# Side-chain changes in a minibinder against a DUF7674 protein

A surface that mixes acidic side chains with exposed aromatic and aliphatic ones requires a binder to cover nonpolar patches without stranding nearby charges. Here that surface belonged to a DUF7674 domain-containing protein from Flavobacteriales, faced by two helices of a 74-residue minibinder. All structures and effects on binding were computed, and none was measured.

Target sequence: MKNNNWTNLVDGKMNPNEYYSEMITEFPILKNEIENEEPEMVHFRMEIFSSYNIEQIKTKKHSELKRCFEFQESRIEKLNHELINAMNVSYCESLLLGECAKEMADIKELMTPKLKRFYEEYGKYYEELTKS

Starting binder: DDDEDDDELEKEIKKTIAAIVRFSKRLKRLAKYLIKAYKEGEEDDESTKRVAEDFEDEAKEFGLLVDRLIKLIN

Predicted starting complex, target first:
Amino acid sequence: MKNNNWTNLVDGKMNPNEYYSEMITEFPILKNEIENEEPEMVHFRMEIFSSYNIEQIKTKKHSELKRCFEFQESRIEKLNHELINAMNVSYCESLLLGECAKEMADIKELMTPKLKRFYEEYGKYYEELTKS
Amino acid sequence: DDDEDDDELEKEIKKTIAAIVRFSKRLKRLAKYLIKAYKEGEEDDESTKRVAEDFEDEAKEFGLLVDRLIKLIN
Repeated sequence: MKNNNWTNLVDGKMNPNEYYSEMITEFPILKNEIENEEPEMVHFRMEIFSSYNIEQIKTKKHSELKRCFEFQESRIEKLNHELINAMNVSYCESLLLGECAKEMADIKELMTPKLKRFYEEYGKYYEELTKS
Repeated sequence: DDDEDDDELEKEIKKTIAAIVRFSKRLKRLAKYLIKAYKEGEEDDESTKRVAEDFEDEAKEFGLLVDRLIKLIN
């Protein structure tokens, strides 16, 4: 791999069940929404969290937003393959291309360091996927 | 209440359709990448293998979303 920013992550051992269980513990307001989706809906469950993040951006609740970023930061090197994919295409893409896309130039400066790198690497990956 | 139940069903259908659209767009992007990689002899690159795994994961969930929609409209 020549550019390792977007494809060089080593799969960790945290599985989706562990990840979403920890998310519900940290963000109990999301419990019902997450549990309403089947456990196999790894990407869709991640979209629930990205929507929560986007709501904090829209309502300028930066303290809660930073808590969301910290949740991801502490786990980003532990994620298994399924979660890494969901982080890319369901979390980062939602931020990059969603309704808060224009705010992200400022908002990414609130991200924790590993998460910010992951997010910026997804941007490069997206450009590679969509060029031409 | 019957009106509330119909509203919840309609909302769930719309949410599922929106998710299907999002997943289909991502699958198309991943497929284009994989096709290009195969044409360029890069099928064994680690990045190509990662994208193929991502495609498989997304395709599985896409199928579950389609199954859900079918149940909701029947």

Each mutant was made from, and compared with, the best design so far, called the reference. Changed residues are always the binder's, and their contact partners the target's.

## 1. Glu53Pro

Glu53, in helix 2, lay against target His81 and hydrogen-bonded to it. Proline was predicted to be neutral and was not kept. It only grazed His81, suggesting that the hydrogen bond contributed little.

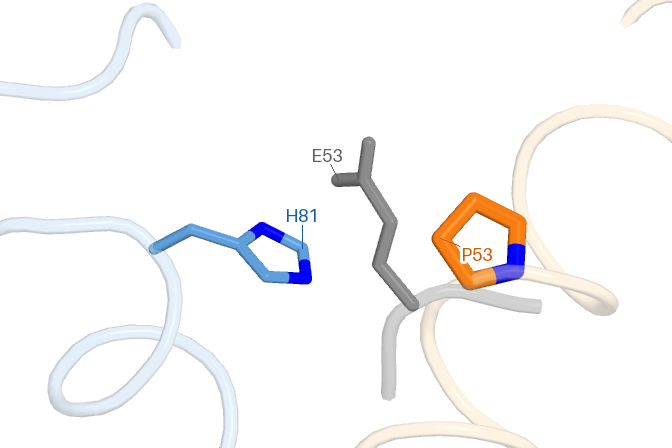
Glu53Pro beside target His81, with the old side chain gray, the new one orange and target residues blue. Each close-up shows one of several predicted models, with close polar atoms joined by dashes; the text goes by what most predictions agree on, which may be fewer bonds.

## 2. Phe23Tyr, Lys36Ala and Arg68Thr

In helix 1, Phe23 rested on target His43 and Lys36 had no steady partner; in helix 2, Arg68 formed a salt bridge with Glu37. The mutant came out behind in the prediction. Tyr23 added a hydrogen bond to the Phe44 backbone, while Ala36 and Thr68 made no lasting contact. Losing the salt bridge may have been responsible, but that change was not isolated.

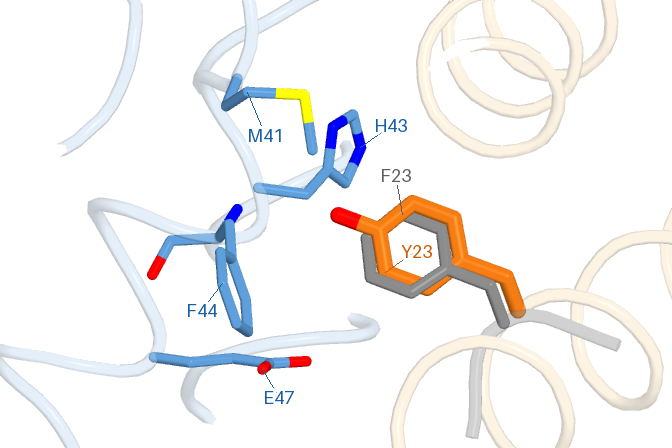
Phe23Tyr with target His43 and Phe44.

## 3. Arg22Phe, Arg29Met and Lys36Asn

In helix 1, Arg22 paired with target Glu47, Arg29 paired with Glu93 and touched Tyr126 and Thr130, and Lys36 was free. The prediction put this mutant far ahead, and it became the reference.

Phe22 covered Val89 and Glu93, Met29 met Leu129, and Asn36 remained free. Binder Arg26 switched its salt bridge from Glu47 to Glu93 and hydrogen-bonded to Tyr122, while binder Phe23 reached Val89. Nonpolar packing around one well-placed arginine plausibly suited this patch better than three arginines, though no single change could be credited.

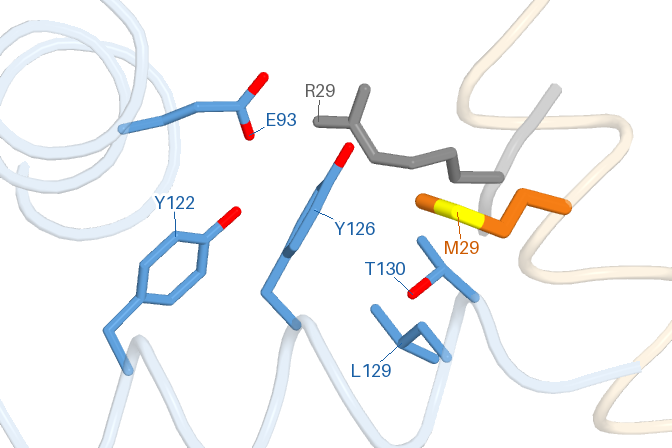
Arg29Met with target Glu93, Tyr126, Leu129 and Thr130.

## 4. Met29Phe, Glu61Lys and Leu65Ser

Met29 touched target Leu129; in helix 2, Glu61 hydrogen-bonded to His43 and Leu65 lay against Met41 and Phe44. Together the changes were predicted to be strongly deleterious. The binder could not be placed reliably, so crowding, charge reversal and lost nonpolar surface remained only possible causes.

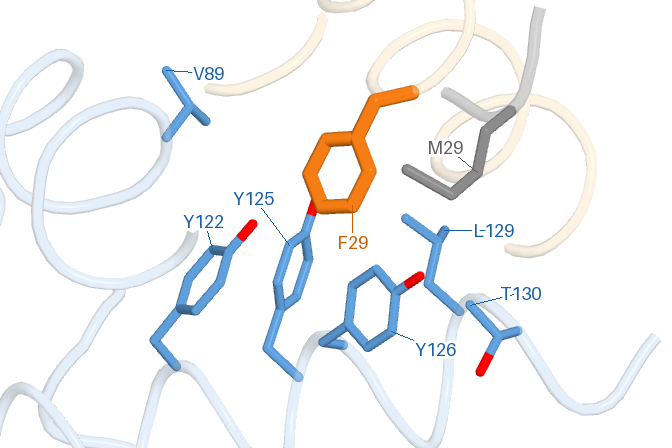
Met29Phe with target Tyr125, Tyr126 and Leu129.

## 5. Tyr33Val, Glu58Gln and Glu61Asn

Tyr33, in helix 1, covered target Glu128 and Leu129, while Glu58 and Glu61 hydrogen-bonded to Asn85 and His43, respectively. This combination fell behind in the prediction. Gln58 preserved its contacts, but Val33 scarcely reached the target and Asn61 touched His43 without the hydrogen bond. Either shortened side chain could have contributed.

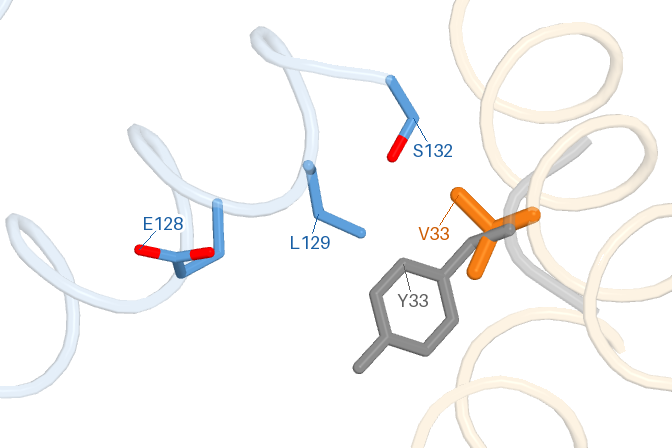
Tyr33Val with target Glu128, Leu129 and Ser132.

## 6. Tyr33Phe, Asp57Glu and Leu64Gln

Tyr33 rested on target Glu128 and Leu129; in helix 2, Asp57 hydrogen-bonded to His81 and touched Asn85, and Leu64 met Glu40. The mutant came out far behind in the prediction. Phe33 had no stable contact, Gln64 shifted to Met41, and Glu57 sat near Glu82. Repulsion between those carboxylates was one plausible cause, inseparable from the other changes.

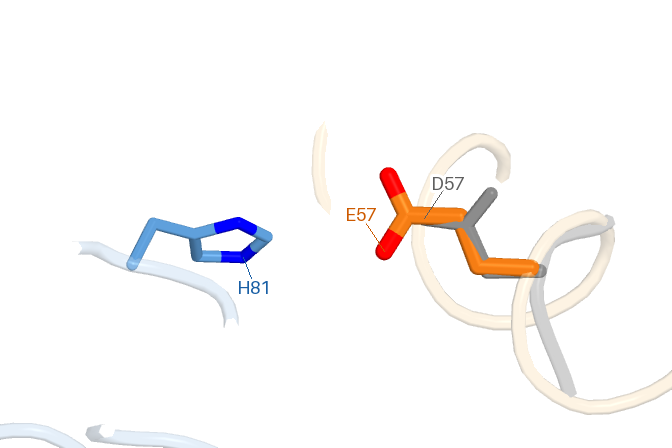
Asp57Glu near target His81, with the old binder overlaid on the new pose.

## 7. Arg50Ala

Arg50, in helix 2, lay against target Trp6 and hydrogen-bonded to its backbone. Alanine was predicted to be deleterious. It merely brushed Thr7 and Tyr125, so a methyl group was probably too short to span this gap.

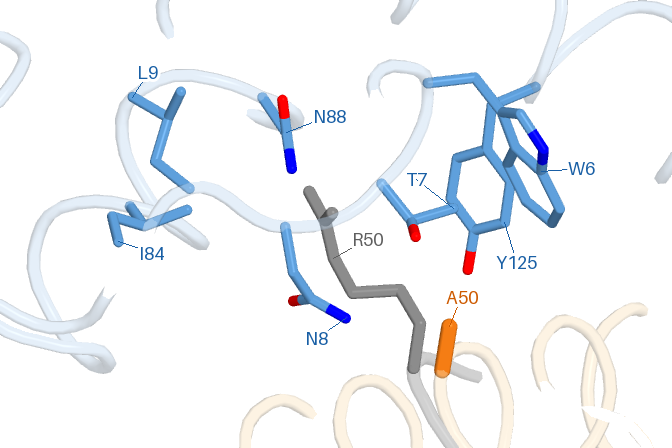
Arg50Ala with target Trp6, Thr7 and Tyr125.

## 8. Asp57Asn

Asp57 hydrogen-bonded to target His81 and touched Asn85. Its amide counterpart finished far behind in the prediction. Asn57 contacted Glu82 instead, and the distant salt bridge from binder Arg26 to Glu93 disappeared, although binder Arg50 gained one with Asp11. A wider shift of the interface may explain so large an effect.

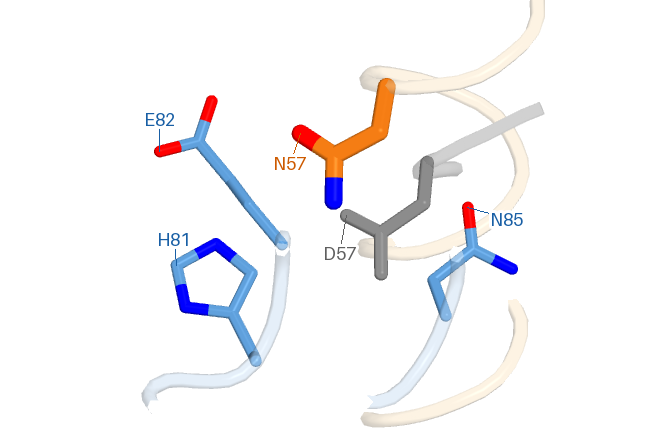
Asp57Asn with target His81, Glu82 and Asn85.

## 9. Leu64Ile

Leu64 leaned on Glu40 in a target loop. The change to its isomer was predicted to be deleterious. Ile64 retained that contact, but binder Leu65 lost Met41. Branching nearer the backbone, which helices accommodate less readily, may have disturbed local packing.

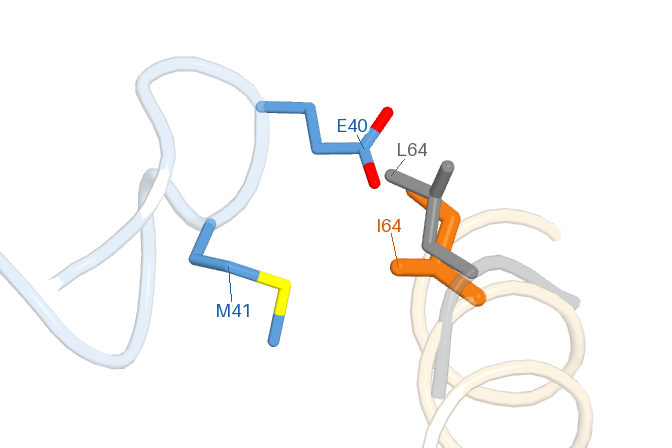
Leu64Ile with target Glu40 and Met41.

## 10. Leu64Ala

The same leucine, resting on target Glu40, was shortened to alanine. The prediction placed this mutant far behind. No dependable binding geometry emerged, which hinted that side-chain bulk here helped seat helix 2.

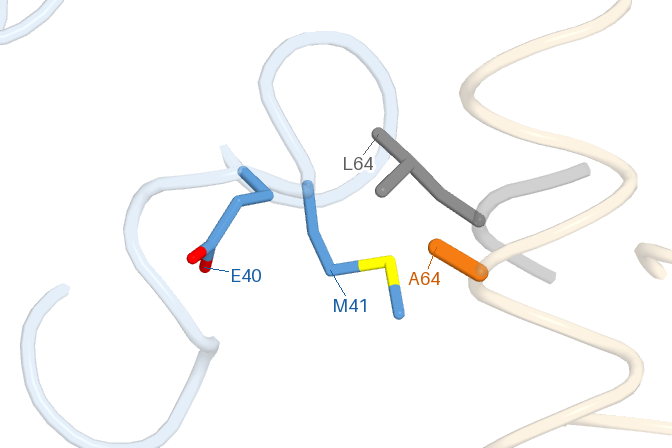
Leu64Ala with target Glu40 and Met41.

## 11. Ser47Ile

Ser47, in helix 2, touched target Trp6. Isoleucine was predicted to be beneficial and was carried forward. It reached Tyr125 and Glu128 as well as Trp6, while binder Tyr33 gained a hydrogen bond to Glu128 and binder Arg50 settled against Tyr125. The larger, nonpolar side chain probably filled space between the target's aromatic rings.

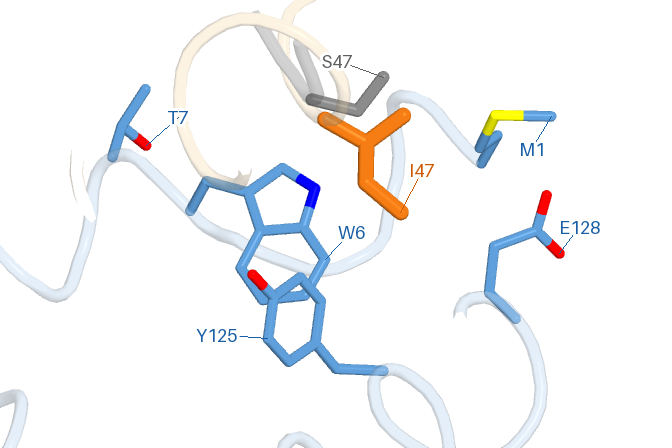
Ser47Ile with target Trp6, Tyr125 and Glu128.

## 12. Asp57Leu

In the new reference, Asp57 touched target His81 and Asn85, hydrogen-bonding to the former. Leucine came out level in the prediction and was not adopted. It kept both neighbours without the hydrogen bond. Staying against this pair may therefore have mattered more than charge, since Glu57 and Asn57 had both ended up beside Glu82, albeit in an earlier reference.

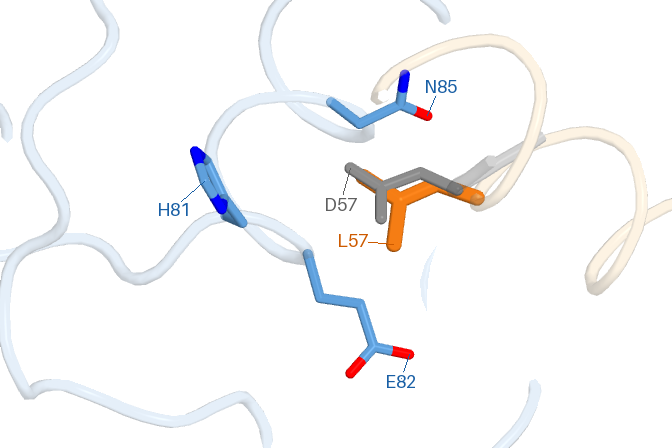
Asp57Leu with target His81, Glu82 and Asn85.

## 13. Glu61Tyr

Glu61 lay against target His43 and hydrogen-bonded to it. The tyrosine mutant came out ahead in the prediction and became the reference. Tyr61 contacted Met41 and His43 and hydrogen-bonded to the backbone of His43 and Phe44, although binder Leu65 lost Met41. Tyrosine likely suited this spot by combining a broad packing surface with a polar tip.

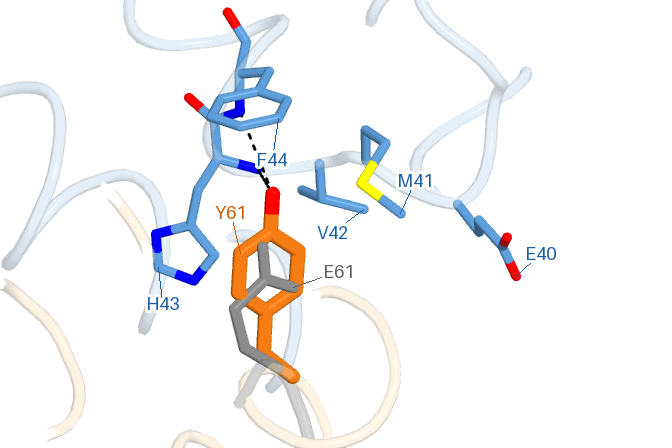
Glu61Tyr with target Met41, His43 and Phe44.

## 14. Tyr33Phe

Tyr33 covered target Glu128 and Leu129 and hydrogen-bonded to the glutamate. Removing its hydroxyl was predicted to be neutral, and tyrosine stayed. Phe33 retained only Leu129, suggesting that the Glu128 hydrogen bond was dispensable.

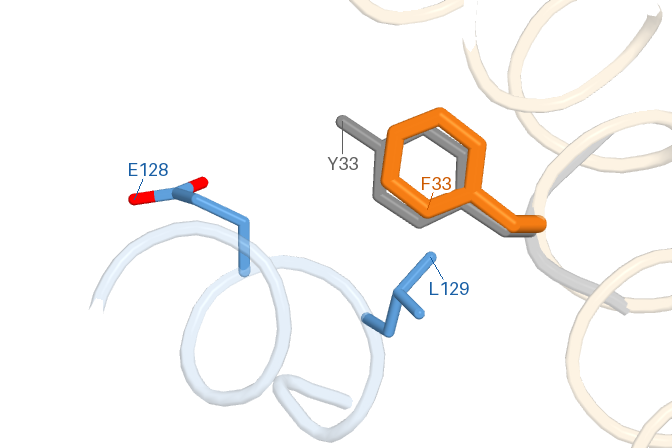
Tyr33Phe with target Glu128 and Leu129.

## 15. Asp1Leu

Asp1, in the binder's N-terminal loop, had no persistent target contact. The prediction showed essentially no difference, leaving the reference unchanged. Leu1 also found no partner, as expected outside the interface.

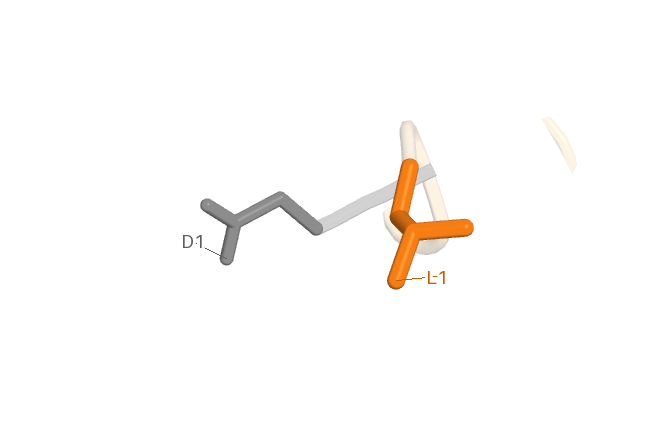
Asp1Leu, with the old binder overlaid on the new pose and no target residue near enough to draw.

## 16. Leu64Phe

Leu64 still rested on target Glu40. Phenylalanine was predicted to be neutral and was not retained. Its ring made the same contact, so it apparently replaced leucine's bulk without adding anything useful.

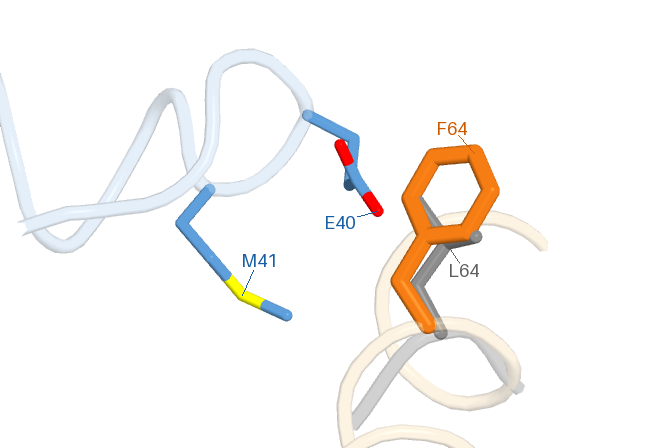
Leu64Phe with target Glu40 and Met41.

## The final design and what the predictions favor

Mutant 13 was the best overall, carrying Arg22Phe, Arg29Met, Lys36Asn, Ser47Ile and Glu61Tyr. It came out far ahead of the start in the prediction, with a confidently modelled interface.

Final binder: DDDEDDDELEKEIKKTIAAIVFFSKRLKMLAKYLINAYKEGEEDDEITKRVAEDFEDEAKYFGLLVDRLIKLIN

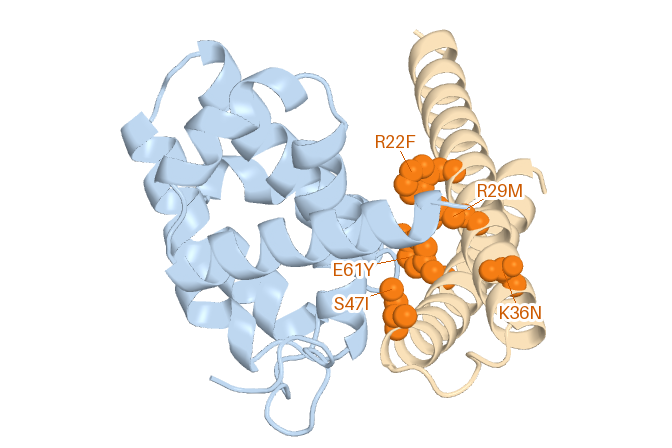
The final complex, with the target pale blue, the binder pale orange and side chains differing from the start as orange spheres.

On binder helix 1, the predictions favor a largely nonpolar face: Phe22 and Phe23 over target Val89, and Met29, Leu30 and an aromatic residue at 33 over target Leu129. Among them, Arg26 supplies a countercharge for target Glu93. Support for Phe22 and Met29 came only from a combined change.

On helix 2, they favor isoleucine at 47 and a long side chain such as arginine at 50, both near target Tyr125, and tyrosine at 61 against target Met41, His43 and Phe44. Position 57 accepts aspartate or leucine beside target His81 and Asn85, and position 64 accepts leucine or phenylalanine against target Glu40.

The predictions disfavor alanine at 50 or 64, isoleucine at 64 and asparagine at 57. Combined changes argue more tentatively against glutamate at 57, lysine at 61, and giving up the salt bridge between binder Arg68 and target Glu37.